Substitutions in a nanobody against a DUF1840 protein

The target was a DUF1840 domain-containing protein from Gammaproteobacteria. The site was a mostly helical surface with an adjoining loop, mixing hydrophobic side chains with polar and acidic ones.

Target sequence: MLVTFKTKYYSEITLFGHIATHLLNIMGHSGTVPGAFRPEELPAALQKLMIAVDDKTNMTTDTTIDDDNDDEHDVSLRSRALPVIALLQSAIDANVNVMWE

Starting nanobody: QLQLVESGGGLVQPGGSLRLSCEASGFSISLYVMGWYRQAPGKQRELVAYIYPDGTAKYADSVKGRFTISRDNAKNTVYLQMNSLRPEDTAIYYCAKLLFVGGRFEADYWGKGTPVTVSS

All structures and effects on binding described here were computed predictions, not laboratory measurements. Each variant was made from the best design up to that point, called the baseline, and compared with it. Substitutions always refer to the nanobody.

The first variant combined Y50T in CDR2 with F100S in CDR3. Tyr50 had hydrogen bonded to target Asp54 and rested on Met59, while Phe100 lay against target Met50, Val53, Asp54, Leu82 and Ile85. The pair was predicted to be strongly deleterious. No reliable binding pose emerged, perhaps because small polar side chains could not cover the surface vacated by the rings.

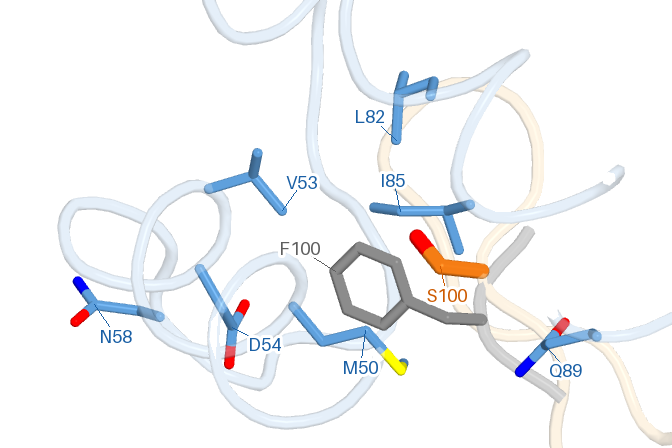
F100S, with the old side chain in gray, the new one in orange, and target residues including Met50, Leu82 and Ile85 in blue. The close-ups each come from a single predicted structure, whose polar contacts are dashed; a bond that most other predictions lack is treated as absent in the text.

T56Q changed a CDR2 threonine that only grazed target Gln47. It was predicted to be beneficial and became the baseline. The longer glutamine brushed target Gln47 and Ile51, and elsewhere binder Lys97 gained a salt bridge to target Asp93. Such faint local contacts did not clearly explain the gain.

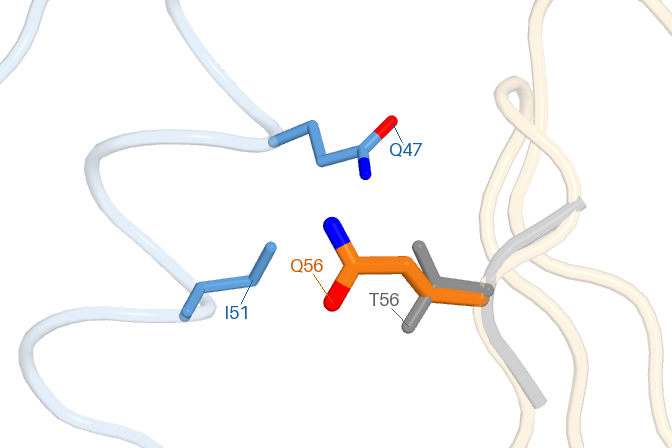
T56Q beside target Gln47 and Ile51.

L31R replaced a CDR1 leucine that sat against target Ile92. The prediction was beneficial, and the substitution was carried forward. Arginine kept that contact, reached target Pro43 and hydrogen bonded to the Ile92 backbone, although binder Leu47 left target Met59. Arginine probably suited the spot because its aliphatic stem can pack while its tip donates hydrogen bonds.

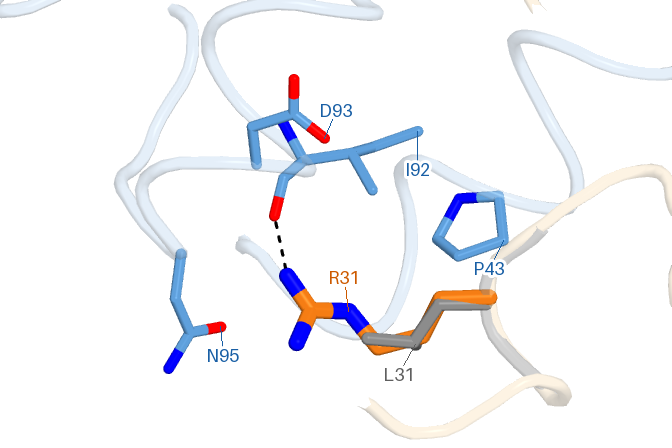
L31R with target Pro43, Ile92, Asp93 and Asn95.

K58R and L99K came together. Lys58 in CDR2 had no lasting target contact, and Leu99 in CDR3 leaned on target Gln89. This variant was predicted to be beneficial, so both substitutions joined the baseline. Arg58 formed a salt bridge with target Asp55, while Lys99 only skimmed Gln89, and binder Pro53 settled against target Gln47. The new charge pair was a plausible contributor, but neither substitution was tested alone.

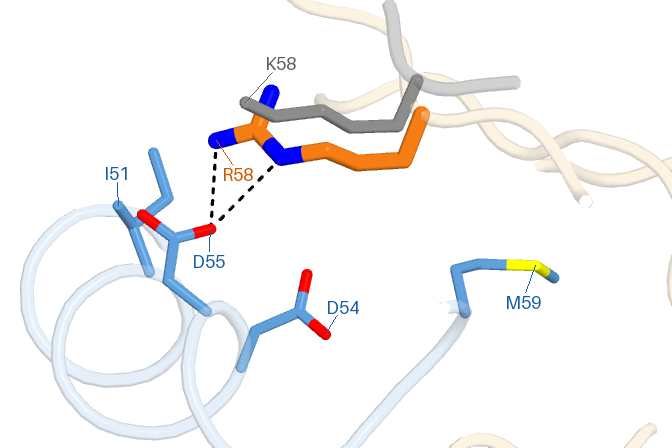
K58R with target Ile51, Asp54, Asp55 and Met59.

D54N altered the binder's own Asp54, a CDR2 residue that packed against target Gln47 and hydrogen bonded to it through side chain and backbone. The change was predicted to be deleterious and was dropped. Asparagine made the same contacts, so they did not explain the result. The negative charge may have mattered, or aspartate may have supported the loop's shape better.

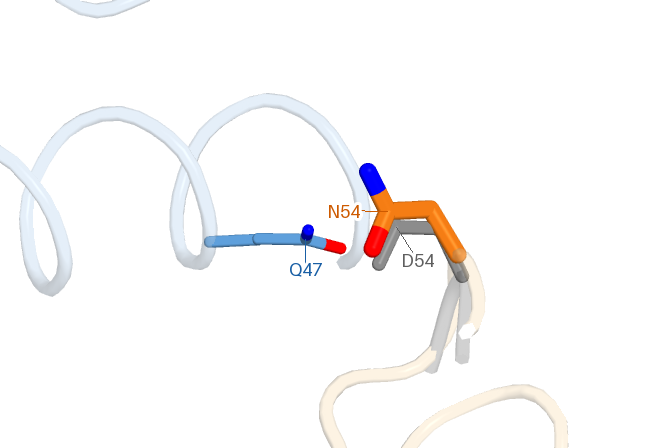
D54N next to target Gln47.

R31I exchanged the arginine that, in this baseline, lay on target Pro43 and Ile92 and hydrogen bonded to Asn95 and the Ile92 backbone. The predicted effect was deleterious. Isoleucine preserved the packing but not the hydrogen bonds, and binder Pro53 lost touch with target Gln47. Together with the earlier leucine, this suggested that hydrophobic contact supplied only part of what arginine offered.

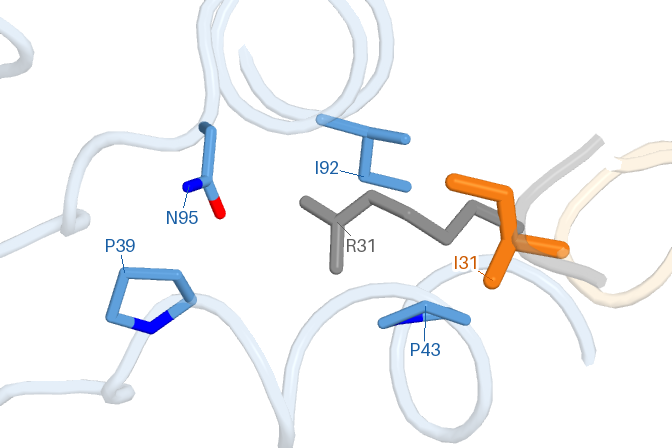
R31I among target Pro39, Pro43, Ile92 and Asn95.

The next variant paired D54E with K99E, changing the aspartate bonded to target Gln47 and the lysine lightly touching target Gln89. It was predicted to be strongly deleterious. Glu54 still met Gln47 but without hydrogen bonds, Glu99 put a negative charge near target Asp93, and binder Arg31, Pro53 and Phe100 also lost contacts. An overlong side chain at one position and charge repulsion at the other could both have contributed.

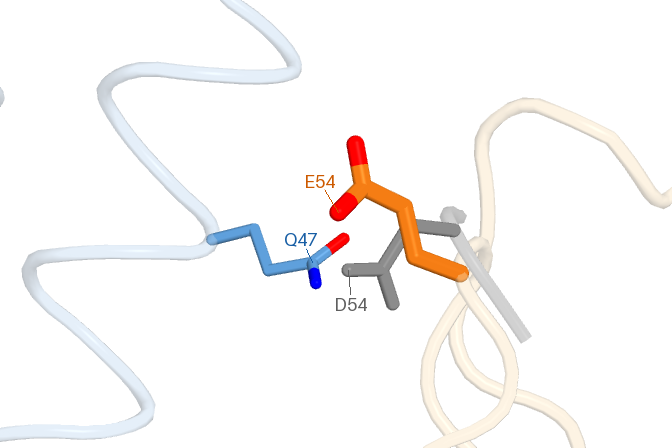
D54E alongside target Gln47.

Y32F removed the hydroxyl from a CDR1 tyrosine that rested on target Ile92 and hydrogen bonded to Asp93. A deleterious effect was predicted. The ring stayed on Ile92, but the bond to Asp93 disappeared, as did binder Arg31's bond to target Asn95 and binder Pro53's contact with target Gln47. The hydroxyl seemed useful as a donor to the target's carboxylate.

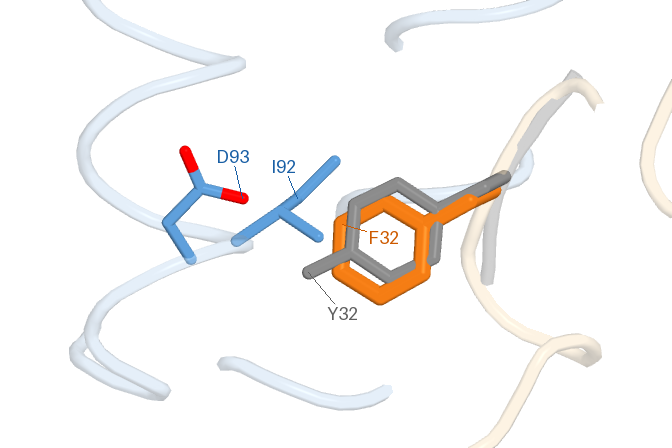
Y32F with target Ile92 and Asp93.

Y32K put lysine in place of the same tyrosine, beside target Ile92 and Asp93. This was predicted to be strongly deleterious. Despite the nearby acid, lysine found no stable partner, and neighboring binder Arg31 lost its hold on target Ile92 and Asn95. The ring probably helped seat this part of CDR1, which would explain why losing it cost more than losing the hydroxyl.

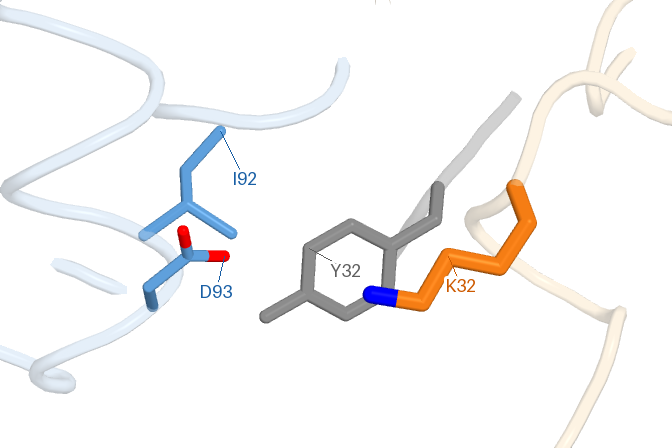
Y32K with target Ile92 and Asp93.

R31Y was tried with G103K. Arg31 had engaged target Pro43, Ile92 and Asn95, while Gly103 in CDR3 made a backbone hydrogen bond to target Asn58. The combination came out as strongly deleterious in the prediction. Tyr31 retained only Pro43, Lys103 lay against the similarly charged target Arg78, and binder Val33 came off target Met50. Lost hydrogen bonds and repulsion were both plausible causes.

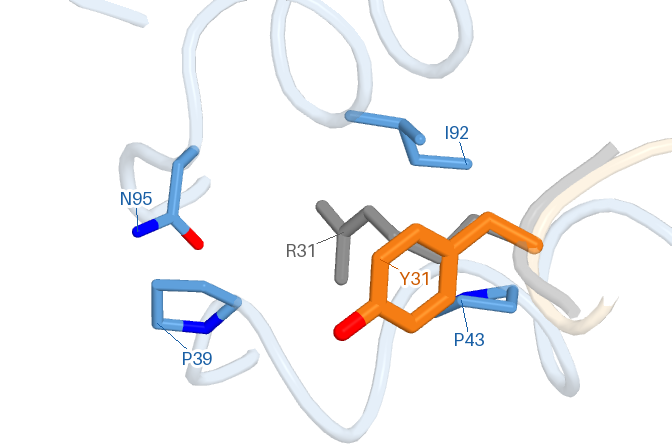
R31Y among target Pro39, Pro43, Ile92 and Asn95.

Y50A and F100L changed the tyrosine touching target Asp54 and Met59 and the phenylalanine covering the patch around target Met50. Together they were predicted to be neutral, and the baseline stayed. Ala50 made no consistent contact, while Leu100 kept target Met50, Ile85 and the backbone hydrogen bond to Gln89. Binder Phe105 left Met50, but binder Arg58 gained a salt bridge to target Asp54, possibly compensating. Tyr50 thus appeared dispensable, at least in this setting.

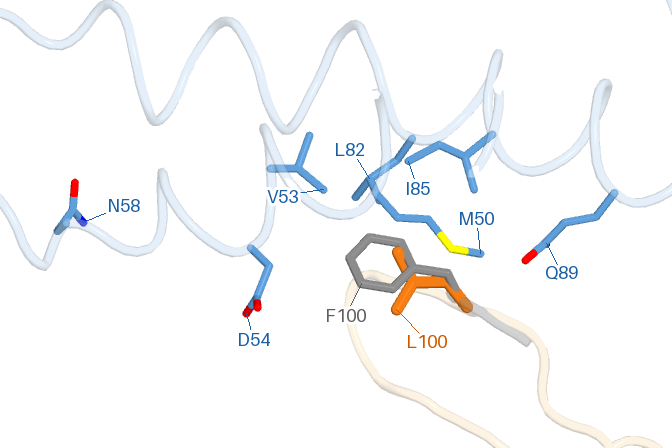
F100L with target residues including Met50, Ile85 and Gln89.

F100S was then made alone, at the ring spanning target Met50, Val53, Asp54, Leu82 and Ile85. It was predicted to be deleterious. Serine touched only Met50 and lost the backbone bond to target Gln89, while binder Val33 left Met50 and binder Tyr52 lost its bond to target Asp54. The position apparently needed hydrophobic bulk. The penalty was milder than when Y50T accompanied it, though the baselines also differed.

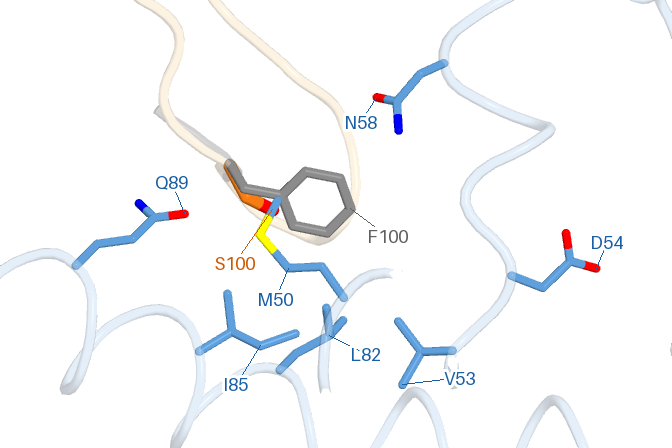
F100S with target residues including Met50, Val53, Leu82 and Ile85.

G103F added a ring at the glycine whose backbone bonded to target Asn58. The predicted effect was neutral, and it was not kept. Phe103 lay against target Val53, Thr57, Arg78, Ser79 and Leu82, with backbone hydrogen bonds to Thr57 and Asn58. The contacts did not explain why this broader footprint brought no gain, although a cost in loop conformation might have offset it.

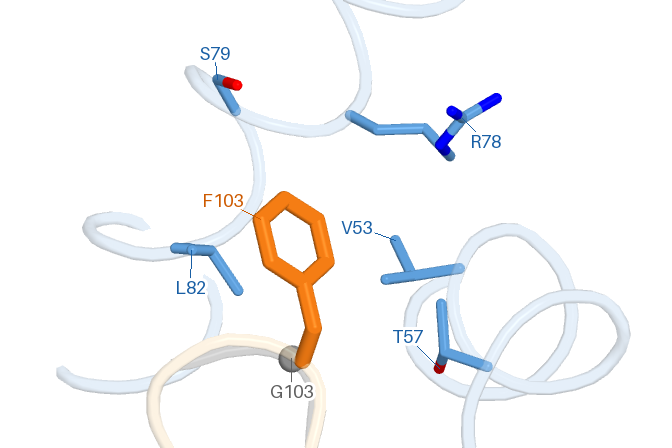
G103F with target Val53, Thr57, Arg78, Ser79 and Leu82.

D54P returned to the binder aspartate that hydrogen bonded to target Gln47. Proline was predicted to be strongly deleterious. It touched Gln47 without hydrogen bonding, and binder Pro53 and Phe100 lost contacts, though binder Gly103 gained a backbone bond to target Arg78. Proline lacks both a backbone NH and a polar side chain, and directly after Pro53 it may also have distorted the turn.

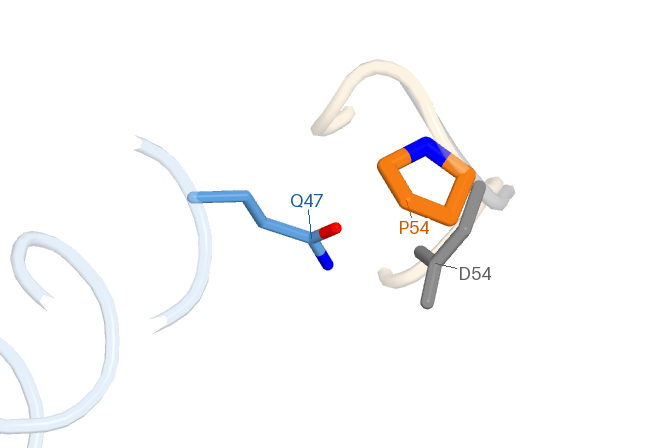
D54P beside target Gln47.

Y52F was combined with G103F. Tyr52 in CDR2 had lain across target Gln47, Met50 and Ile51 and hydrogen bonded to target Asp54, while Gly103 bonded to target Asn58. The prediction was neutral, leaving the baseline unchanged. Phe52 kept the packing without the hydrogen bond, and Phe103 contacted target Thr57, Arg78, Ser79 and Leu82. Since G103F alone had also been neutral, the hydroxyl of Tyr52 probably added little, unlike that of Tyr32.

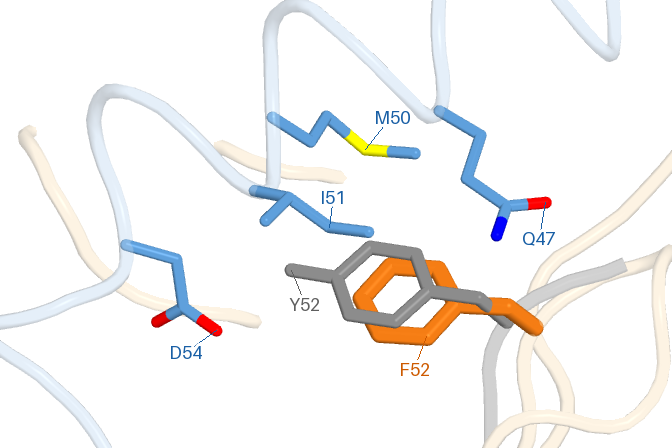
Y52F with target Gln47, Met50, Ile51 and Asp54.

F100Y added a hydroxyl to the ring on the target's Met50, Leu82 and Ile85 patch. It was predicted to be neutral and was not adopted. Tyrosine reproduced the packing and the backbone bond to target Gln89, suggesting that the hydroxyl had room but no useful partner.

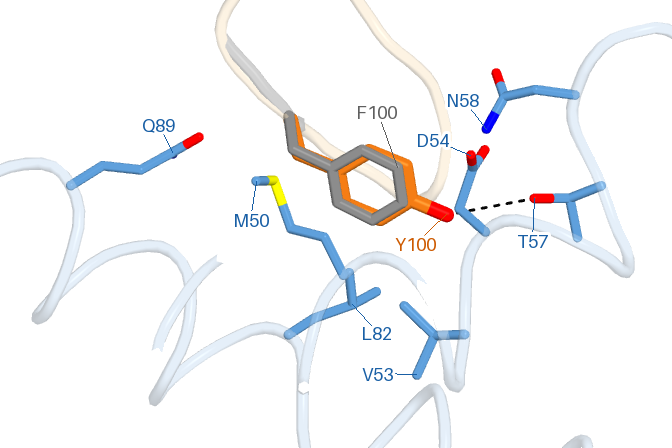
F100Y with target residues including Met50, Val53, Leu82 and Gln89.

F100W and F105V changed two CDR3 phenylalanines that both touched target Met50. This pair was predicted to be strongly deleterious. Trp100 held most of its patch but lost target Leu82, and Val105 contacted target Asn58 instead of Met50, while binder Arg58 gained a salt bridge to target Asp54. Tryptophan may have fitted poorly, or valine may have supported the loop less well. Losing Phe105's contact with Met50 seemed insufficient by itself, since that had also happened in a neutral variant.

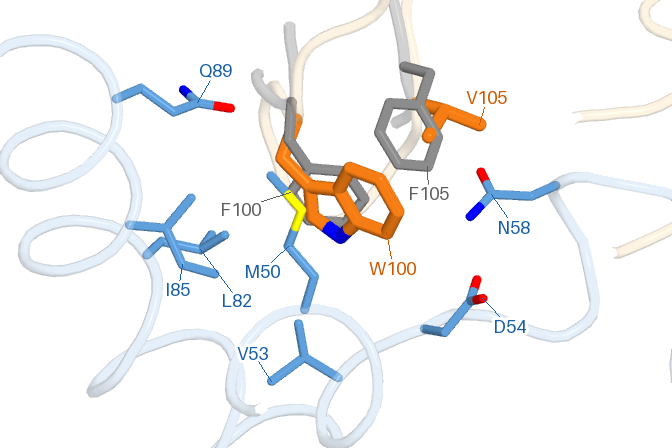
F100W and F105V with target residues including Met50, Asn58 and Leu82.

Y52S came with R104K. Tyr52 had covered target Gln47, Met50 and Ile51, whereas Arg104 in CDR3 only brushed target Asn58. A strongly deleterious effect was predicted, and the nanobody could not be placed on the target with confidence. Loss of the ring seemed the likelier cause, as arginine to lysine is conservative, but the two were not separated.

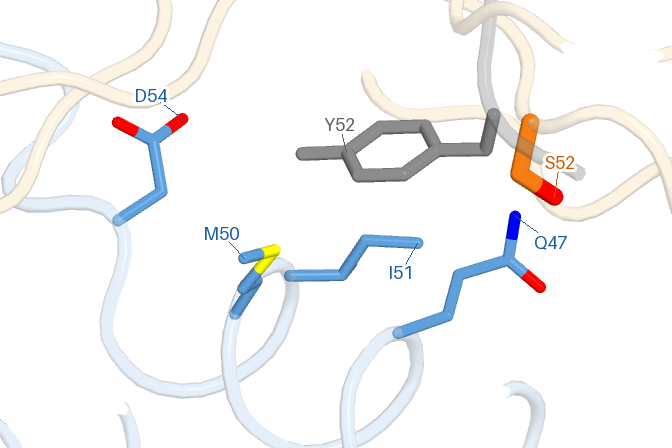
Y52S with target Gln47, Met50, Ile51 and Asp54.

R104P replaced that same arginine at the edge of target Asn58. It was predicted to be deleterious. Proline had no persistent target contact, although binder Gly102 gained a backbone hydrogen bond to target Arg78. With so little direct contact lost, a constraint on the CDR3 backbone was a possible reason.

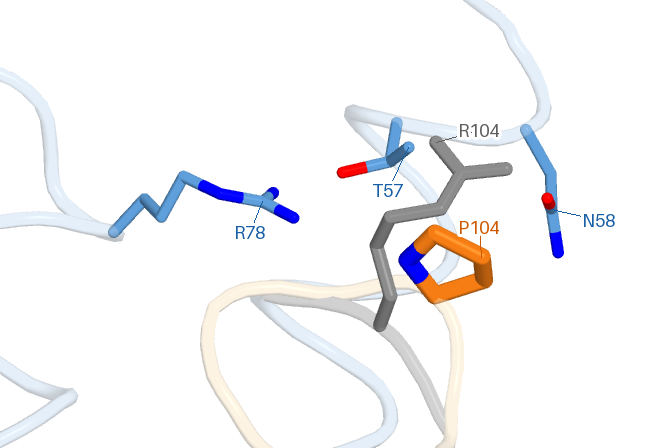
R104P with target Thr57, Asn58 and Arg78.

The best design overall carried L31R, T56Q, K58R and L99K. Its predicted binding was far better than that of the starting nanobody, and its interface was modelled with confidence.

Final sequence: QLQLVESGGGLVQPGGSLRLSCEASGFSISRYVMGWYRQAPGKQRELVAYIYPDGQARYADSVKGRFTISRDNAKNTVYLQMNSLRPEDTAIYYCAKLKFVGGRFEADYWGKGTPVTVSS

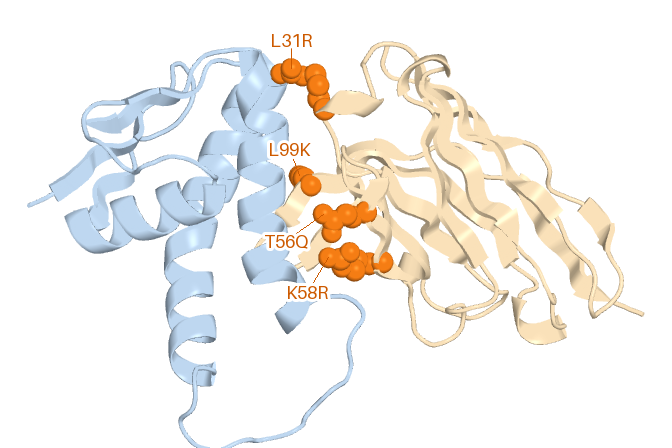
The whole final complex, with the target in pale blue, the binder in pale orange and the side chains that differ from the start as orange spheres.

Taken together, the predictions favored a binder that covered the hydrophobic surface around target Met50 and made well-placed polar contacts at its edges. Binder position 100 did well with phenylalanine or tyrosine, and leucine was tolerated alongside Y50A. Position 52 appeared to want an aromatic ring, with the hydroxyl optional, and binder Val33 and Phe105 completed the cover. At the edges, the preferred binder residues were Arg31 for target Ile92 and Asn95, Tyr32 for target Ile92 and Asp93, and Asp54 for target Gln47. Binder Gln56 was also favored, as was the pair of Arg58 and Lys99, and binder Arg58 and Lys97 met the target's acidic Asp55 and Asp93, respectively.

The predictions argued against serine at binder position 100, proline at 54 or 104, and even conservative replacements of binder Tyr32 or Asp54. Extra bulk from phenylalanine at 103 earned nothing. On the less direct evidence of paired substitutions, they also disfavored serine at 52, tryptophan at 100 together with valine at 105, an acid at 99 near target Asp93, and a lysine at 103 near target Arg78.